A lone phenylalanine, set among leucines and valines, marks the binding site on this target, a DUF3368 domain-containing protein from Thermodesulfobacteriota. A 92-residue minibinder meets the site with its third and fourth helices and its tail. Every structure and outcome here is a computer prediction, untested by experiment.

The target: MPRMVIINTSPIQYLHQLGLINILNSLYGKVHLPEEVSEEIEQGKLEGINLPDINSLEFINILPKQESAFNRLVRDLDKGETAVILNSLVNPGSLVVIDDFLARKVSMELNLNLTGTAGILIAAKLKGLIDSVGPYLDRLNQLGFYLAPVHRLHILRKAEE

The starting binder: SIKDYIIEQLKIILKDVLSGKITEDDAKEKLKELRKLGLPKQIANVFLFIIRKLKKLGLSSEKVIDENIEFVRFQWEKFIASGASDEAYVEF

Co-folded model of the target and the binder:
Amino acid sequence: MPRMVIINTSPIQYLHQLGLINILNSLYGKVHLPEEVSEEIEQGKLEGINLPDINSLEFINILPKQESAFNRLVRDLDKGETAVILNSLVNPGSLVVIDDFLARKVSMELNLNLTGTAGILIAAKLKGLIDSVGPYLDRLNQLGFYLAPVHRLHILRKAEE
Amino acid sequence: SIKDYIIEQLKIILKDVLSGKITEDDAKEKLKELRKLGLPKQIANVFLFIIRKLKKLGLSSEKVIDENIEFVRFQWEKFIASGASDEAYVEF
Repeated sequence: MPRMVIINTSPIQYLHQLGLINILNSLYGKVHLPEEVSEEIEQGKLEGINLPDINSLEFINILPKQESAFNRLVRDLDKGETAVILNSLVNPGSLVVIDDFLARKVSMELNLNLTGTAGILIAAKLKGLIDSVGPYLDRLNQLGFYLAPVHRLHILRKAEE
Repeated sequence: SIKDYIIEQLKIILKDVLSGKITEDDAKEKLKELRKLGLPKQIANVFLFIIRKLKKLGLSSEKVIDENIEFVRFQWEKFIASGASDEAYVEF
């Protein structure tokens, strides 16, 4: 079975703002957003945040909302993060794309395959889809995506730069 | 079936941990034996996560136990059907 890739709001936002949203298609083919994430994106657009028109991206599939006892267990997470994690649990072997520290911690506790925006940039560079990661990390910082200096060094090392 | 046996043992473990009859460390030891019988690592991790969260929330009713055991059973069915690896990776 092909691996499902399930993406939270934050990676969608930053890849769009970097002009790189289409590398998701190049890396993964079809990717999936829970309906909760699509709602967060729509709300963010109404608030003036630069976010993509999800309906215009043919490689993005929307996953329907699900009820689960799991939601009670992770009330500390926002709705989009909860939905990404729940959808990964019901689709074993999937990859979750999450940037938030707490949501990443929960994902690791649940033994999920996990990456984030920086991981996508590394993968894109190693596959030849972008020339280098460094300049994009600088632009992410300017956009408000915080990277500790030690994380920048590790990301560049993983990207073979 | 061995899967049904394991699920029943998980229910017993959950009841016992939430009532204080055994510790979380005792539950981890019991899980090691169930892993030898075929319980996937992914499912054991979901179960341990449930234990920790239900203890933190102070939830121990029969309804809560049944709901979460049914969730574990459903997760295991999905895991088997998927053919997924028991190994996970973490990236940036």

Swapped residues always belong to the binder, and the partners they touch to the target. Each mutant is built from and compared with the parent sequence, the best design so far.

In the tail, Ala88 rests on Asn111, while Tyr89 lies against Leu95 and Asn113 and hydrogen-bonds to Arg3. Lys41 and Val46 only graze the target. Should you prioritize Lys41 to Arg, Val46 to Ala, Ala88 to Leu and Tyr89 to Asn? No, predicted binding falls. Asn89 keeps only backbone bonds, and binder Gln42 releases Leu110 and Asn111; either change may contribute.

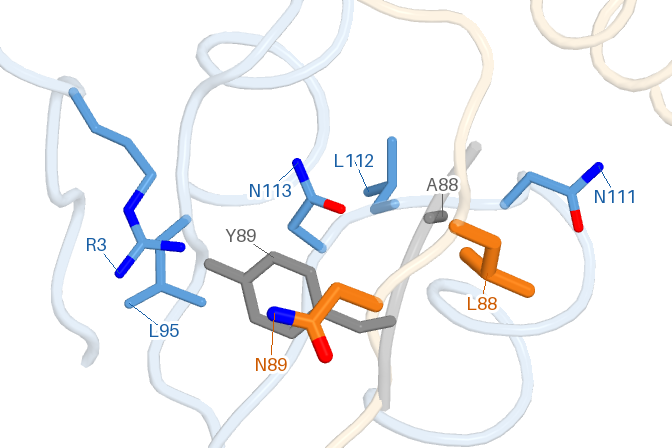
Tyr89 to Asn and Ala88 to Leu, with old side chains gray, new ones orange, and target residues including Arg3, Leu95 and Asn111 blue. In every panel, a dashed line is a polar contact in that particular model; the text follows the consensus of the predictions, so the two can differ.

On the third helix, Arg52 brushes Glu109 and Lys53 leans on Leu73. Would Arg52 to Gln with Lys53 to Val compromise the binder's hold? Yes, severely, by prediction. No reliable pose emerges, so contacts cannot explain it, though losing two positive charges near an acidic residue may matter.

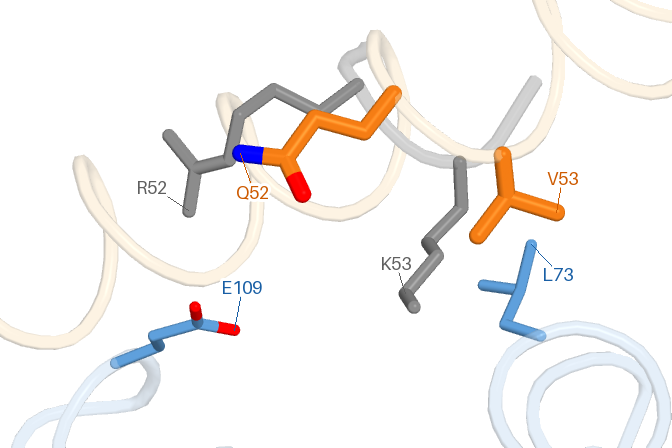
Lys53 to Val and Arg52 to Gln, with target Leu73 and Glu109.

Ala84 touches Pro92, Ala88 touches Asn111, and the terminal Phe92 fills a pocket formed by Ala118, Ile122, His154, Ile155 and Lys158. Would Ala84 to Gly, Ala88 to Glu and Phe92 to Leu beat the parent sequence? Probably not; modelled binding falls short. All three positions lose their packing, and leucine may be too small to anchor the tail.

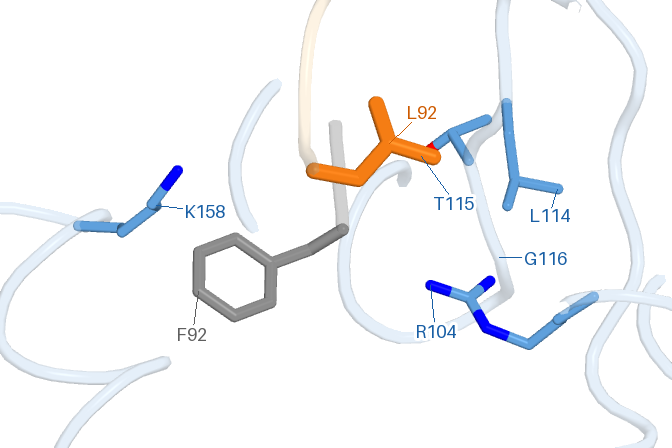
Phe92 to Leu near target Leu114, Thr115 and Lys158, with the old binder overlaid on the new pose.

Leu57, on the third helix, skims Arg72 and Leu73; Glu91, in the tail, hydrogen-bonds to Thr115. Do Leu57 to Met and Glu91 to Asp deserve priority? Yes, predicted binding rises, and this becomes the parent sequence. Met57 settles against both neighbours, while Asp91 trades that hydrogen bond for a salt bridge to Lys158. Either could explain the gain.

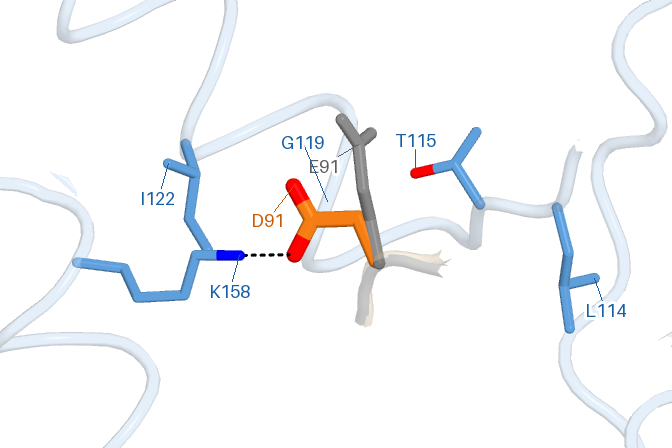
Glu91 to Asp, with target Thr115 and Lys158.

With Ala84 on Pro92 and Phe92 in its pocket, would Ala84 to Phe and Phe92 to Thr loosen the hold? Yes, the predicted loss is large. Phe84 adds contact with Gly93, but Thr92 retains only a backbone bond to Arg104. A small polar side chain probably cannot replace the ring.

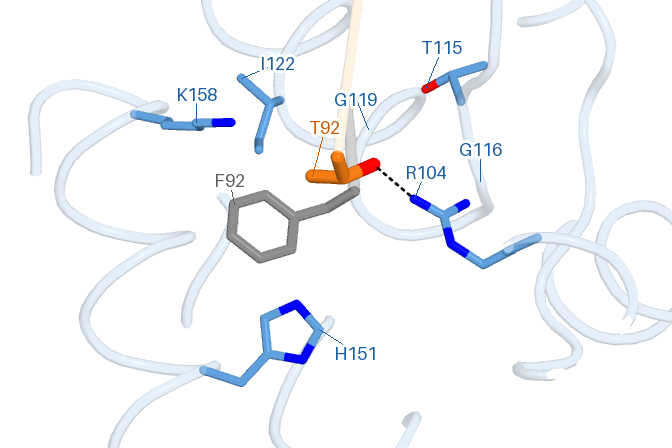
Phe92 to Thr, with target Arg104, Ile122 and His151.

Gln75, on the fourth helix, meets Leu89; Ala88 meets Asn111, and Tyr89 covers Leu95 and Asn113. If built, would Gln75 to Lys, Ala88 to Ile and Tyr89 to Val outdo the parent sequence? Probably not; weaker binding is expected. Ile88 touches more of the target, but Val89 loses the ring's packing, and binder Gln42 and Asp86 lose hydrogen bonds to Asn111, perhaps because the tail sits differently.

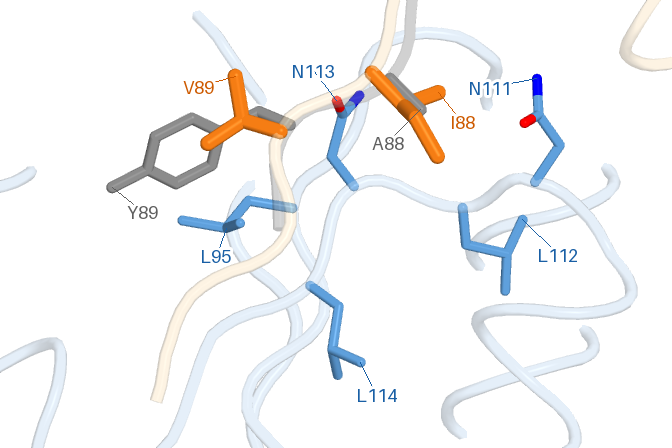
Tyr89 to Val and Ala88 to Ile, with target Leu95, Asn111 and Asn113.

Leu59 grazes Arg72, Glu67 forms a salt bridge with it, Gln75 touches Leu89, and Lys78 touches Pro92. Should you favor Leu59 to Val, Glu67 to Ala, Gln75 to Arg and Lys78 to His? No, computed binding drops. Arg75 gains a bond to Leu89's backbone, but Arg72 loses both its salt bridge and its contact with binder Met57, which may cost more.

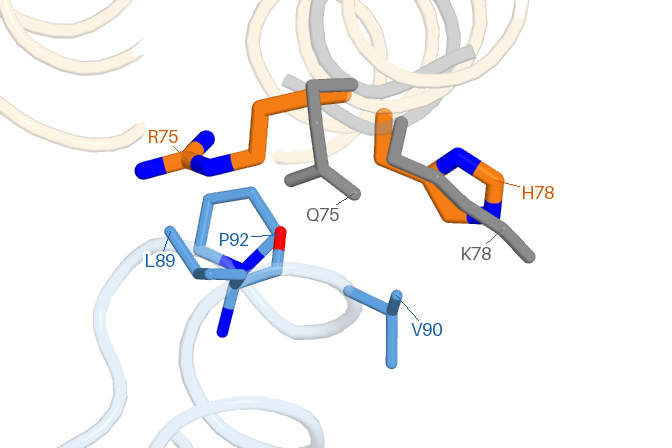
Gln75 to Arg and Lys78 to His, with target Leu89, Val90 and Pro92.

Phe49 nestles among Phe70, Leu73, Val74, Val106 and Leu110, and Phe71 also meets Phe70, that lone target phenylalanine. Would Phe49 to Tyr and Phe71 to Tyr weaken the grip? Yes, that is the prediction. Both rings keep their partners, and Tyr49 even bonds to Leu73's backbone. Burying hydroxyls in this oily patch may cost more than that bond repays.

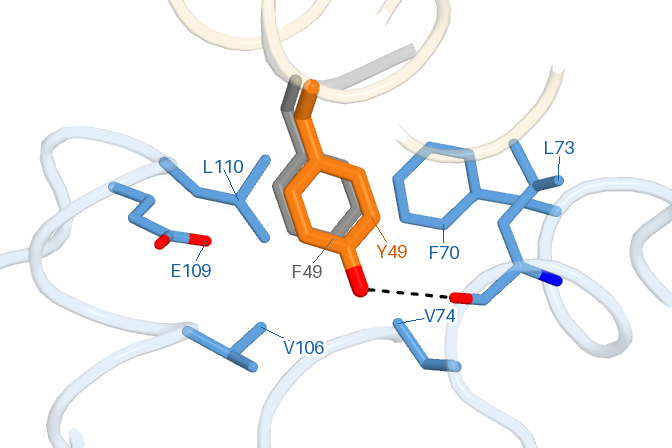
Phe49 to Tyr among target Phe70, Leu73, Val74, Val106 and Leu110.

Phe49 and Phe71 occupy that patch, Ser82 touches Pro92, and Phe92 holds the pocket. Could Phe49 to Tyr, Phe71 to Tyr, Ser82 to Glu and Phe92 to Met surpass the parent sequence? Probably not; predicted binding falls far short. There is no trustworthy pose to inspect, but comparison with the previous mutant suggests further harm from Glu82, Met92 or both.

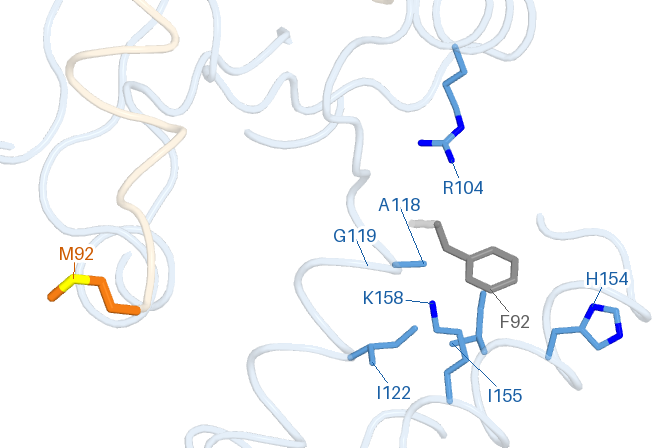
Phe92 to Met, laid onto the earlier design's pose, with target Ala118, His154 and Ile155.

Ile43 has no steady partner, Tyr89 lies on Leu95 and Asn113, and Phe92 sits beside His151 and His154. Are Ile43 to Val, Tyr89 to His and Phe92 to Tyr worth prioritizing? Yes, predicted binding rises greatly, giving a new parent sequence. Tyr92 keeps the pocket packing and hydrogen-bonds to His154, while its backbone pairs with Gly116. A hydroxyl plausibly suits this partly polar pocket, though the swap is not tested alone. His89 keeps only backbone bonds, so packing there seems dispensable.

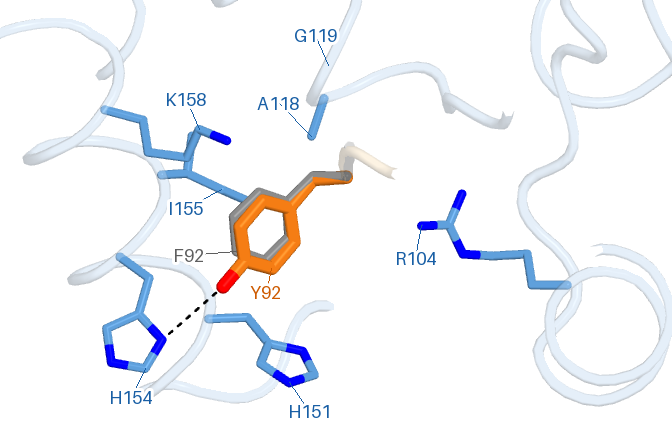
Phe92 to Tyr, with target His151, His154 and Ile155.

Lys78 and Ser82 flank Pro92, His89's backbone bonds to Asn113 and Leu114, and Tyr92 fills the pocket. Would Lys78 to Tyr, Ser82 to Met, His89 to Thr and Tyr92 to Lys compromise the hold? Yes, the modelled hold weakens sharply. Met82 reaches Arg3 and Asn91, but Thr89 and Lys92 have no lasting contacts, suggesting that the tail comes loose.

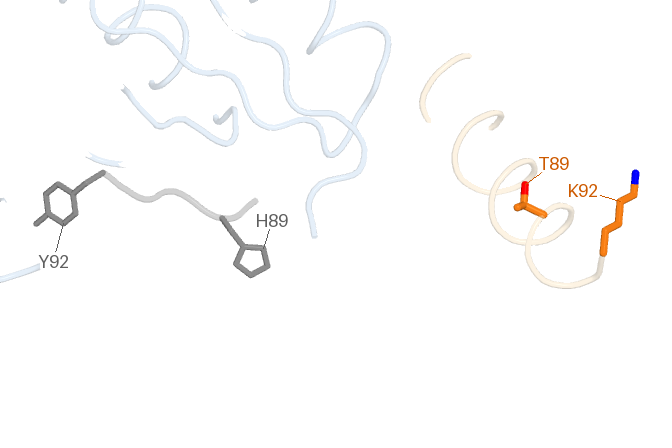
Tyr92 to Lys and His89 to Thr, with the old binder overlaid on the new pose and no target residue near enough to draw.

Lys53 touches Leu73 and pairs with Asp76, Phe71 spans Phe70, Leu86 and Leu89, and Tyr92 bonds to His154. Would Lys53 to Arg, Phe71 to Leu and Tyr92 to Phe beat the parent sequence? Probably not; computed binding is weaker. Arg53 preserves the salt bridge, but Leu71 reaches only Phe70, and Phe92 lacks the His154 bond. Both losses could matter.

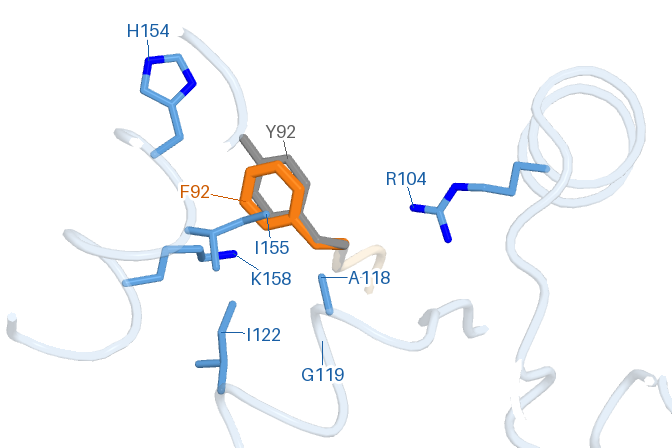
Tyr92 to Phe, with target Ala118, His154 and Ile155.

Glu67 pairs with Arg72, Gly83 has no steady partner, and Tyr92 occupies the pocket. Should Glu67 to Asp, Gly83 to Gln and Tyr92 to Lys get priority? No, predicted binding plunges. The binder shifts, the shorter Asp67 misses Arg72, and Lys92 again leaves the pocket, where a positive charge probably sits poorly beside target Lys158.

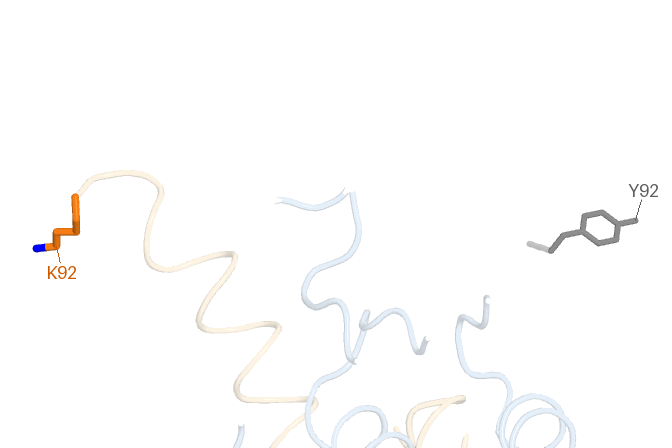
Tyr92 to Lys, with the old binder overlaid on the new pose and no target residue within drawing range.

Glu67 and Asp91 form salt bridges to Arg72 and Lys158 respectively, Lys78 rests on target Val90 and Pro92, and Tyr92 bonds to His154. Would Glu67 to Asp, Lys78 to Asn, Asp91 to Leu and Tyr92 to Met undermine the hold? Yes, a large loss is expected. Both bridges vanish, and Met92 enters the pocket without bonding to His154, suggesting that oily bulk alone is insufficient.

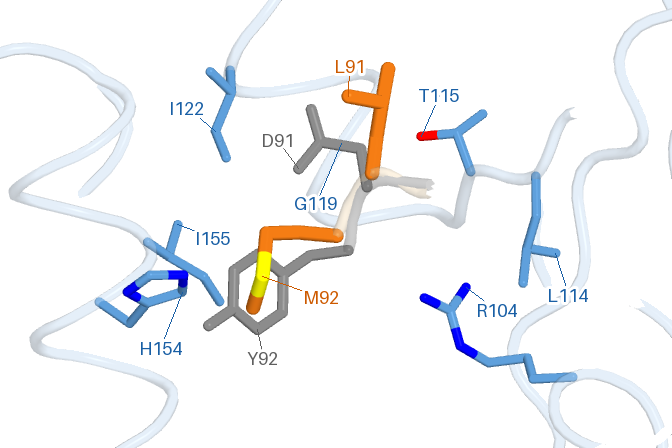
Tyr92 to Met and Asp91 to Leu, with target Thr115, Ile122 and His154.

Lys41 and Gln42 touch Asn111, with Gln42 also bonding to its backbone; Asn68 brushes Leu73, and Ser82 meets Pro92. Would Lys41 to Thr, Gln42 to Leu, Asn68 to Leu and Ser82 to Leu outperform the parent sequence? Probably not; modelled binding declines. Leu68 and Leu82 find new packing, which apparently fails to offset Thr41 letting go and Leu42 lacking the hydrogen bond.

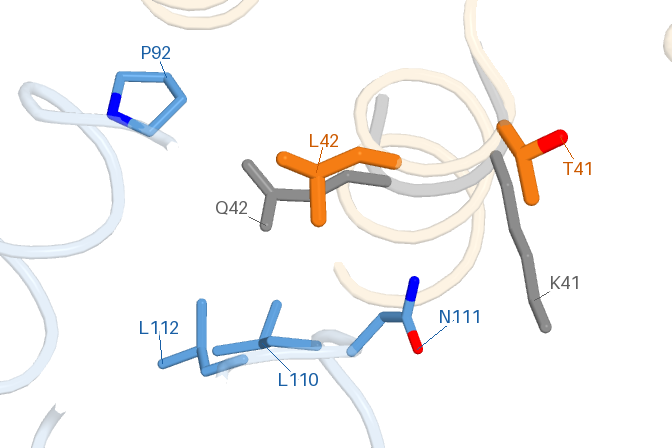
Gln42 to Leu and Lys41 to Thr, with target Leu110 and Asn111.

Lys41 touches Asn111, Asn45 touches Leu110, Phe47 has no steady partner, and Asp91 pairs with Lys158. Should you prioritize Lys41 to Leu, Asn45 to Lys, Phe47 to Leu and Asp91 to Trp? Yes, predicted binding rises, and these swaps are kept. Leu41 and Lys45 retain the same partners. Trp91 gives up the salt bridge but spreads over Leu95 and Thr115 with its backbone bonds intact. Its broad ring may repay the lost charge, though the other swaps could share the credit.

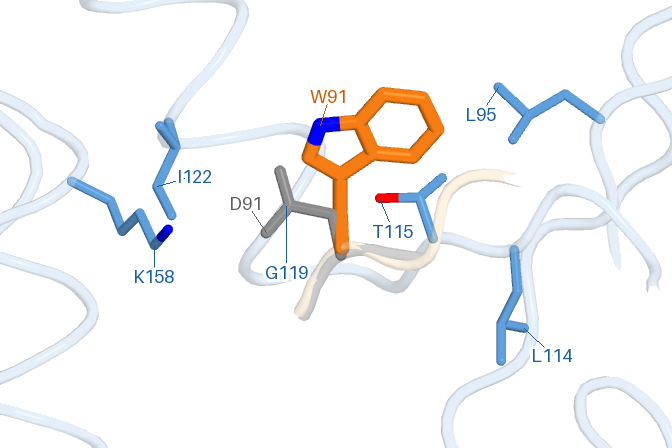
Asp91 to Trp, with target Leu95, Thr115 and Lys158.

That mutant is the best overall, with a confidently modelled interface and far better predicted binding than the start: SIKDYIIEQLKIILKDVLSGKITEDDAKEKLKELRKLGLPLQVAKVLLFIIRKLKKMGLSSEKVIDENIEFVRFQWEKFIASGASDEAHVWY

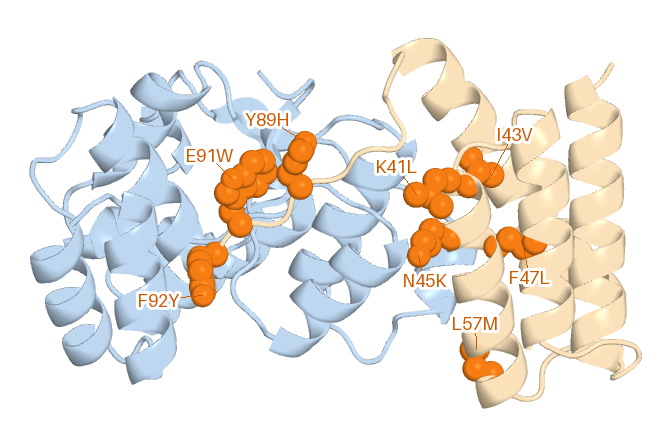
The final complex, with the target pale blue, the binder pale orange, and side chains that differ from the start as orange spheres.

What, then, does this target want? The predictions favor a tail whose backbone bonds to target Arg104, Asn113, Leu114 and Gly116, ending in an aromatic residue at binder position 92, preferably a tyrosine that reaches target His154. They accept histidine at 89 and tryptophan at 91. On the binder's helices, they favor phenylalanines at 49 and 71 for the oily patch, Gln42 beside target Asn111, and Arg52, Lys53 and Glu67 near opposite charges. They disfavor nonaromatic residues at 92, hydroxyls added at 49 and 71 together, and removing the positive pair at 52 and 53. Because the swaps come in groups, each preference remains an inference.